User: The target is a ClpX-type ZB domain-containing protein from an unclassified Mesorhizobium, and the binder is a nanobody, numbered sequentially.

Target: MSQHDPSTCHVCRRHAIGVGLEPTRKGEPARYLCAQCLDILEHIAATKRFDTYELKALDGAVDAVGDYISSIDGKTELADYDEVEQRMLCKAAVQGFGDRLRHIIKTDVPF

Starting design: QVQLQESGGGLVAAGGSLRLSCAASGNTDGIKLMGWYRQAPGKERELVASIFTDGRTNYADSVKGRFTISRDNAKNTVYLAMASLKPEDTAVYYCAAYKLRPDEYTGGYYIEKLYWGQGTQVTVSS

Predicted complex (target, then binder):
């Protein structure tokens, strides 16, 4: 879904800093960025399609979730997670995905 | 057009200090965000620090507590005070300036233009 929220990074979903790229066509979402993603602005501006990179970025979520599970002694039974653990697991997935997507865009998109 | 002129680089021993300056000249209307990036040989350019005209700052984790960015709005000049320098801080340091245009729908800003300085070398010896 398109979002016109200057507080959420278009790429990694961390807190944006209120600065972004204009849409290139009418109806496209605003592309506000966090500070880390602003560092690779030119790569982001040159990215025509995110969907193939997003599929690859799932590996970042997988890795981060695995790291979190290890940090709580390998607890894999979701019914035993308390509210903090549930939120931390989701945070790991979201942040791992976003960090990997930023990395892939930086490395694979020329400008 | 905006021109950015860096100064203050040089050779310094590990543990030492340097202060970089970057002065913006030309049509600086709308320059609301300035910062410092660095690029070490064989590495990608990375953000070091940035500062808005309202004083909000951002730092790379690797420099927090050692580097301080500041700005003189009247002179359109930003400074990077670098302390406790390490050999891994060796790089060409680039000033960047962002000319922003308001996004009237959201209250945010769009980047109209990004300007880069030519860079200043910082070398930290062990």
């Amino acid at each position: 879904m398109s979002q016109h929220d200057p507080s959420t990074c278009h790429v990694c979903r961390r807190h944006a800093i209120g600065v972004g790229l204009e849409p290139t066509r009418k109806g496209e979402p605003a592309r506000y960025l966090c500070a880390q993603c602003l560092d690779i602005l030119e790569h982001i501006a040159a990215t025509k399609r995110f969907d193939t990179y997003e599929l690859k970025a799932l590996d970042g979520a997988v890795d981060a979730v695995g790291d979190y599970i290890s940090s709580i002694d390998g607890k894999t039974e979701l019914a035993d997670y308390d509210e903090v653990e549930q939120r931390m697991l989701c945070k790991a997935a979201v942040q791992g995905f976003g960090d990997r997507l930023r990395h892939i865009i930086k490395t694979d998109v020329p400008f | 057009q905006v021109q950015l002129q860096e100064s203050g680089g040089g050779l310094v021993a590990a543990g030492g200090s340097l202060r970089l300056s970057c002065a913006a000249s030309g049509n600086t209307d709308g320059i609301k965000l300035m910062g410092w990036y660095r690029q070490a040989p064989g590495k990608e350019r990375e953000l070091v620090a940035s500062i808005f005209t309202d004083g909000r700052t951002n730092y790379a984790d690797s420099v927090k507590g050692r580097f301080t960015i500041s700005r003189d709005n009247a002179k359109n000049t930003v400074y990077l005070a670098m302390a406790s320098l390490k050999p891994e801080d060796t790089a060409v340091y680039y000033c960047a300036a962002y000319k922003l245009r308001p996004d009237e729908y959201t209250g945010g800003y769009y980047i109209e233009k990004l300007y880069w300085g030519q860079g200043t070398q910082v070398t930290v010896s062990s």

How does it sit?

Model: Its CDR3 lies along the target's loop from I17 to P23 and reaches Y32, while CDR2 touches I17 and V19. Framework residues Y37 and L47 rest against the target helix carrying A35 and D39. All structures and outcomes here are computed predictions, untested by experiment.

User: The first trial is D103L in CDR3, where the aspartate hydrogen-bonds to target Y32. Does it retain, exceed or fall short of the starting design's binding?

Model: It is predicted to fall far short, with no reliable pose. Leucine cannot form that bond, and a greasy side chain here may also unsettle the loop.

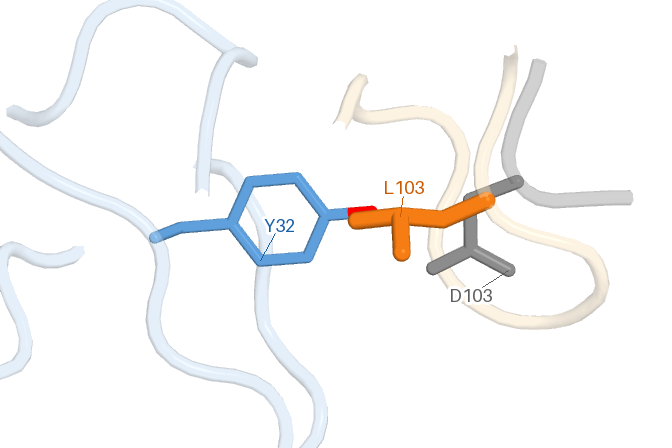
D103L laid onto the earlier pose near target Y32, with the old side chain gray, the new one orange and the target's residues blue. Each close-up shows one of several predicted models, with close polar atoms joined by dashes; the text counts only contacts that most of the models share.

User: Binder Y109, also in CDR3, pairs its backbone with target G18 and G20. Does Y109E reduce the hold?

Model: No, the predicted hold is about the same, and the starting design remains the current lead. The pose shifts, but the pairing survives, probably because it uses only main-chain atoms.

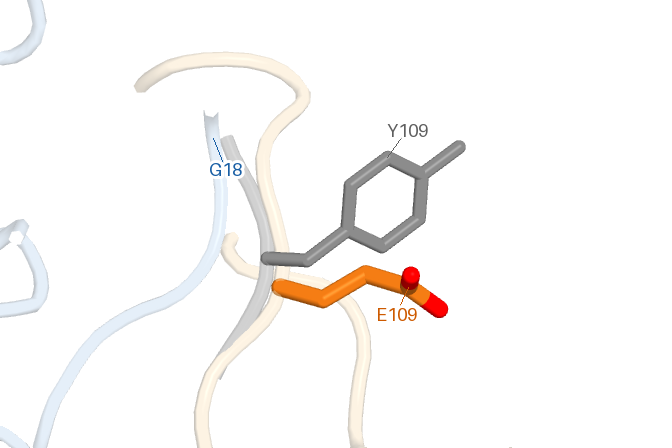
Y109E beside target G18.

User: Neighboring Y110 rests against target E22 and P23. Is binding enhanced by Y110D?

Model: No, predicted binding is diminished, and the pose becomes uncertain. Aspartate removes a broad ring and may be repelled by E22.

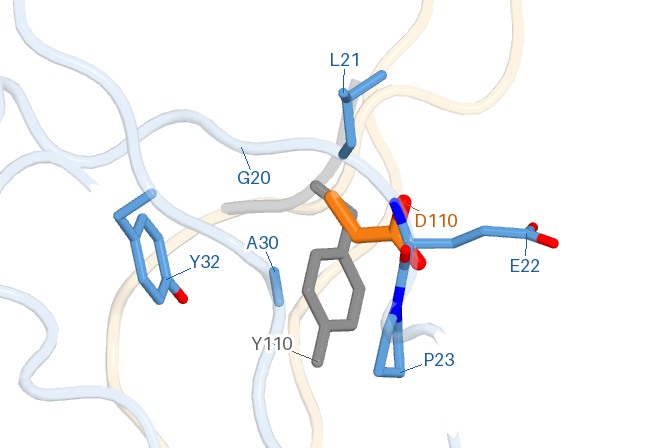
Y110D among target G20, L21, E22, P23, A30 and Y32.

User: Is binding lost when Y109I and Y110H replace both tyrosines, the one paired with G18 and G20 and the one against E22 and P23?

Model: Yes, predicted binding declines sharply, and the model finds no dependable placement. Histidine's smaller ring may cover too little, or branched isoleucine may distort the loop; the trial cannot separate them.

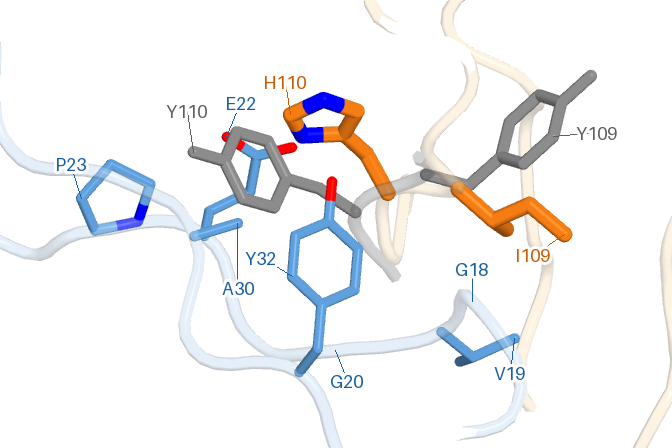
Y109I and Y110H near target G18, V19, G20, E22, P23 and Y32.

User: L114, late in CDR3, only grazes target L41 and E42. How does L114P compare with the current lead?

Model: It far exceeds it in predicted binding and becomes the current lead. Proline settles against L41 and E42, and framework R45 and L47 gain backbone hydrogen bonds to target Q36. Its rigid ring probably holds CDR3 in a shape that seats the framework on the helix.

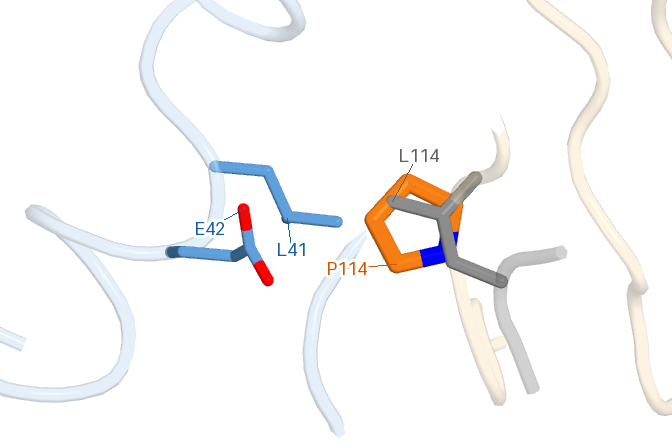
L114P against target L41 and E42.

User: Y109R changes the residue paired with G18 and G20, while P114L removes the proline from L41 and E42. Do they loosen the hold?

Model: Yes, the modelled hold is greatly reduced. R109 keeps the pairing, but leucine touches only E42, and framework Y37 and E44 lose hydrogen bonds to target A35 and H103. Undoing the proline could explain this, so arginine's effect is unclear.

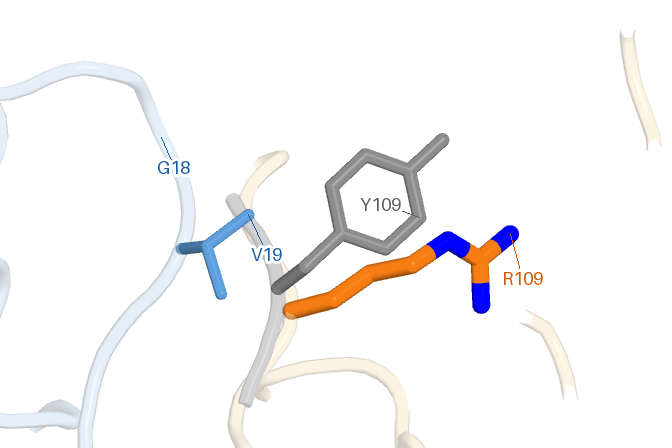
Y109R beside target G18 and V19.

User: G108 in CDR3 makes only faint contact with target G18 and Y32. Does G108N enhance binding?

Model: Yes, predicted binding is enhanced, and G108N joins the current lead. Asparagine lies against both residues and hydrogen-bonds to Y32, while binder D103 and T106 give up their bonds to it. Replacing flexible glycine may steady this turn.

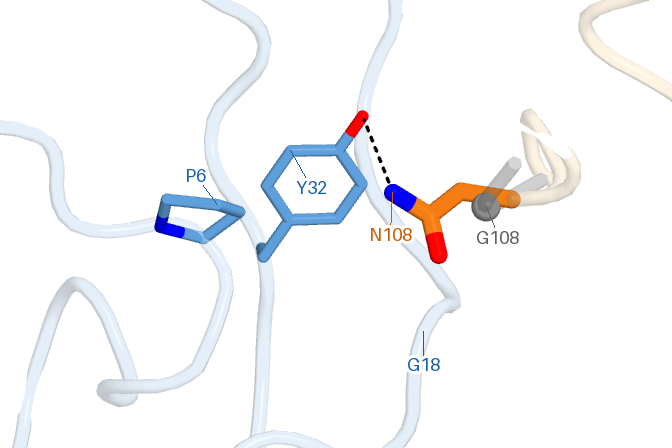
G108N near target P6, G18 and Y32.

User: Y109 still pairs with G18 and G20. Is binding lost with Y109E in this new background?

Model: Yes, predicted binding declines this time. The pairing persists, though binder I111 loses touch with target L21. The contacts do not clearly explain the difference, but a replacement tolerated in one design can evidently cost another.

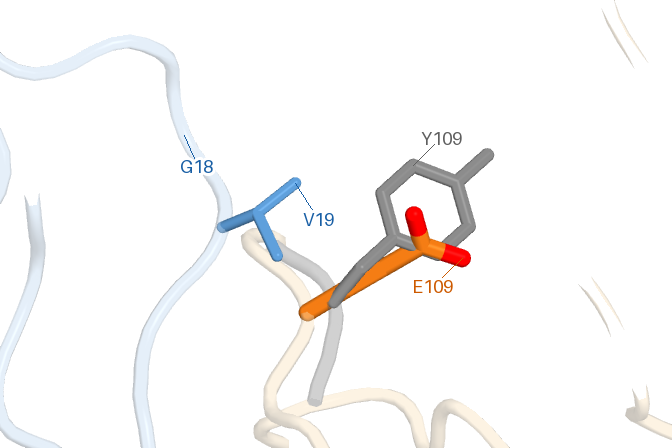
Y109E beside target G18 and V19.

User: In CDR2, F52 covers target I17 and V19. In CDR3, I111 touches V19, L21 and L41 and pairs with the G20 backbone. Where do F52Y and I111V together stand against the current lead?

Model: They roughly retain its predicted binding and are not kept. Tyrosine gains a hydrogen bond to the I17 backbone as binder R56 loses its own, and valine keeps the pairing but misses L21. These conservative changes may each matter little, or may cancel.

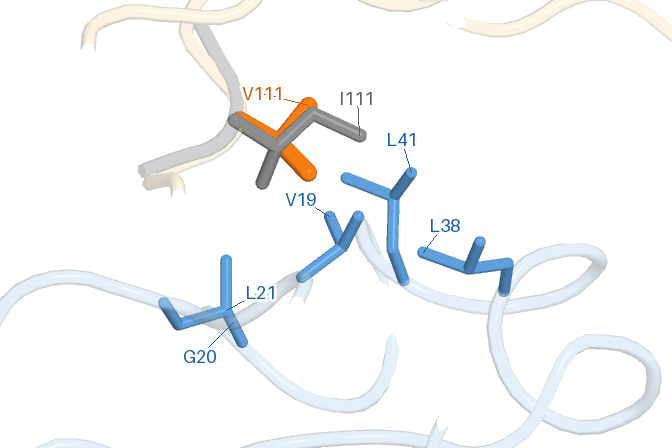
I111V among target V19, G20, L21, L38 and L41.

User: Binder K32 in CDR1 has no lasting target contact, and Y110 now rests on E22. Do K32G and Y110W reduce the hold?

Model: No, the predicted hold becomes firmer, and both enter the current lead. Tryptophan spreads across target G20, L21, E22, P23 and A30, and binder Y98 gains a hydrogen bond to the L38 backbone. The larger ring is a plausible cause, but glycine could contribute indirectly, despite making no steady contact.

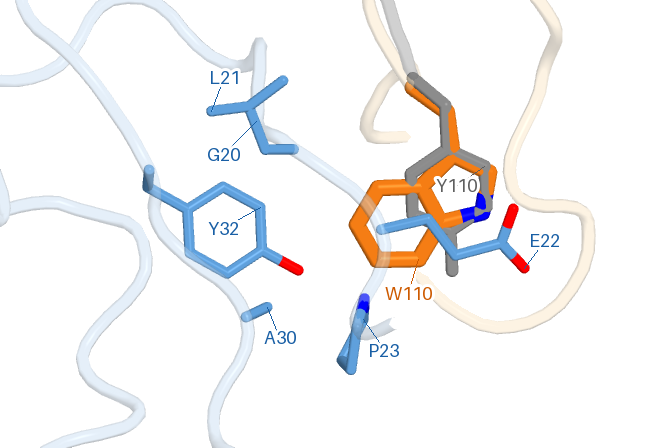
Y110W among target G20, L21, E22, P23, A30 and Y32.

User: Besides that bond, Y98 in CDR3 leans on L38 and L41, while I111 nestles among V19, G20, L38 and L41. Is binding enhanced by Y98M with I111M?

Model: No, it is predicted to be greatly diminished. M98 loses the hydrogen bond and L41, while M111 keeps the backbone pairing but loses its packing against G20 and L38. Flexible methionines probably fit this hydrophobic patch less snugly, though either could be responsible.

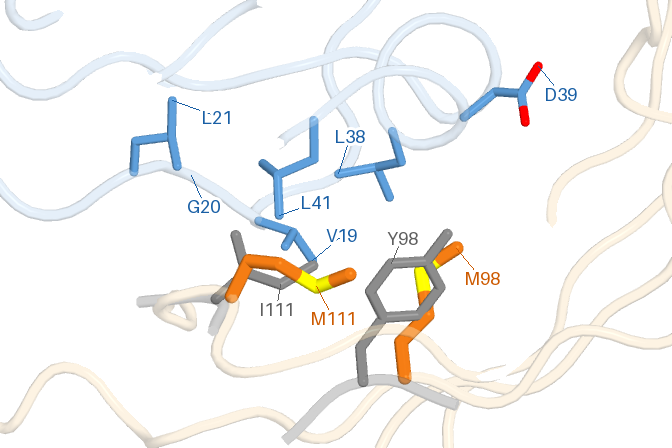
Y98M and I111M near target V19, G20, L21, L38, D39 and L41.

User: N58 in CDR2 touches target A35. Is binding lost with N58V?

Model: No, predicted binding is preserved, and the current lead stands. Valine touches I17 instead, apparently an even trade.

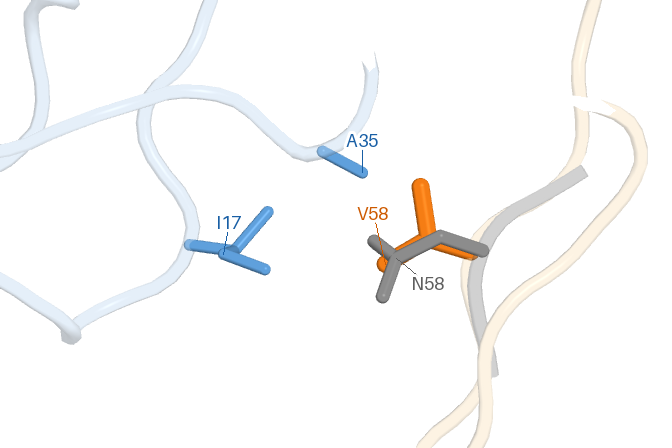
N58V with target I17 and A35.

User: N108 now lies against G18 and Y32. Does N108S match, exceed or fall short of the current lead?

Model: It about matches it in the predictions and is not adopted. Serine only brushes target P6, G18 and Y32, so close packing here seems dispensable.

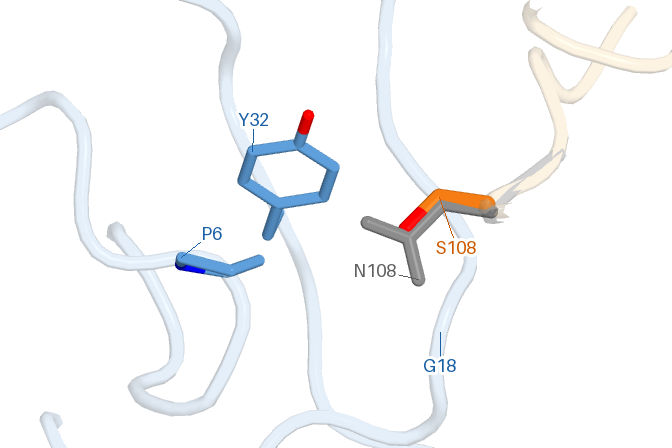
N108S near target P6, G18 and Y32.

User: R56 in CDR2 hydrogen-bonds to the I17 backbone, and Y109 pairs with G18 and G20. Do R56T and Y109N weaken the hold?

Model: Yes, the computed hold is much weaker. Threonine makes no stable contact, asparagine pairs only with G20, and the pose shifts, breaking the framework's bonds to A35 and H103. Either replacement might loosen the grip on the target loop.

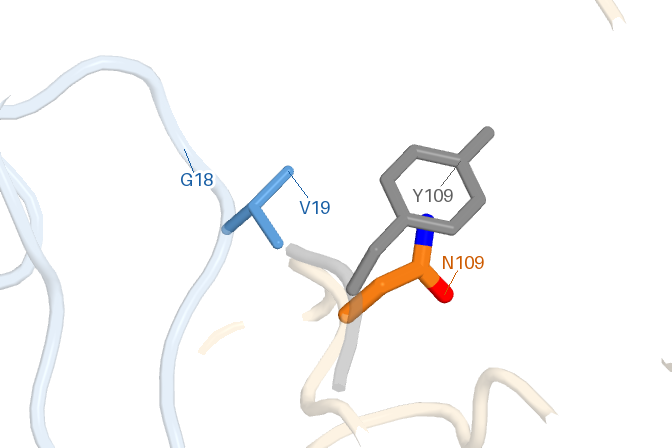
Y109N beside target G18 and V19.

User: Is binding enhanced by N108F, which puts a ring where asparagine meets G18 and Y32?

Model: No, predicted binding is essentially unaltered, so asparagine stays. Phenylalanine also reaches P6, to no evident benefit. Since serine, asparagine and phenylalanine fare alike, the earlier gain may have come from leaving glycine behind.

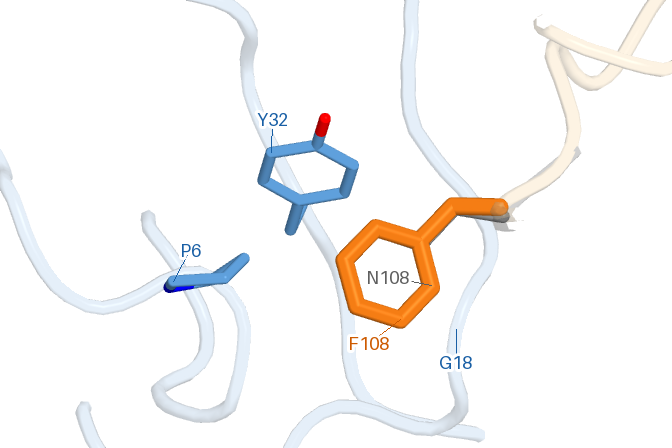
N108F near target P6, G18 and Y32.

User: Is binding lost with Y109H, at the backbone pairing with G18 and G20?

Model: No, it is expected to be preserved, leaving the current lead unchanged. The pairing holds, and histidine's ring may stand in adequately for tyrosine's.

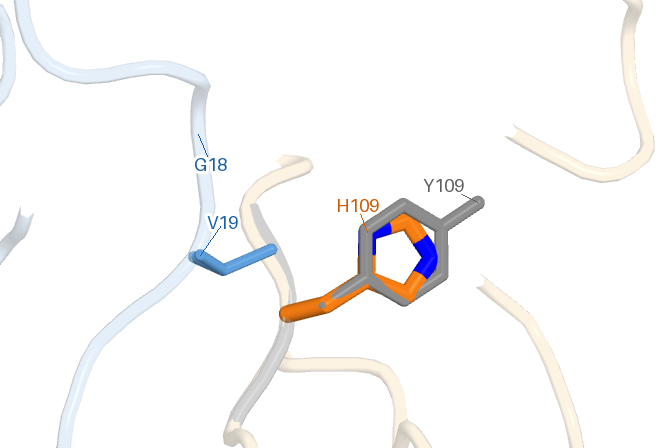
Y109H beside target G18 and V19.

User: Which design is best overall?

Model: The one carrying K32G, G108N, Y110W and L114P. It has a confidently modelled interface and far better predicted binding than the start.

Final design: QVQLQESGGGLVAAGGSLRLSCAASGNTDGIGLMGWYRQAPGKERELVASIFTDGRTNYADSVKGRFTISRDNAKNTVYLAMASLKPEDTAVYYCAAYKLRPDEYTGNYWIEKPYWGQGTQVTVSS

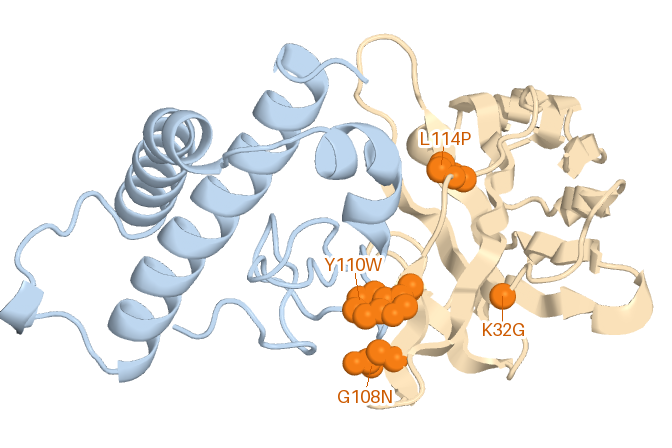
The final complex, with the target pale blue, the binder pale orange and side chains that differ from the start as orange spheres.

User: What does this target want from a binder?

Model: The predictions favor a CDR3 that pairs with the target backbone at G18 and G20 through binder positions 109 and 111. They favor tyrosine or histidine at 109, a broad aromatic such as tryptophan at 110, and a branched hydrophobic residue at 111 facing V19 and L41. Position 108 accepts varied side chains, with asparagine preferred to glycine.

Along the target helix, proline at 114 gives the clearest predicted gain, alongside Y98 against L38 and framework Y37, R45 and L47 against A35, Q36 and D39. The best design also keeps F52 and R56 at target I17 and a salt bridge from R101 to target E22.

The predictions argue against acidic residues at 109 or 110, leucine at 103 and giving up the proline. They also disfavor Y109I with Y110H, Y98M with I111M, and R56T with Y109N, though only as pairs.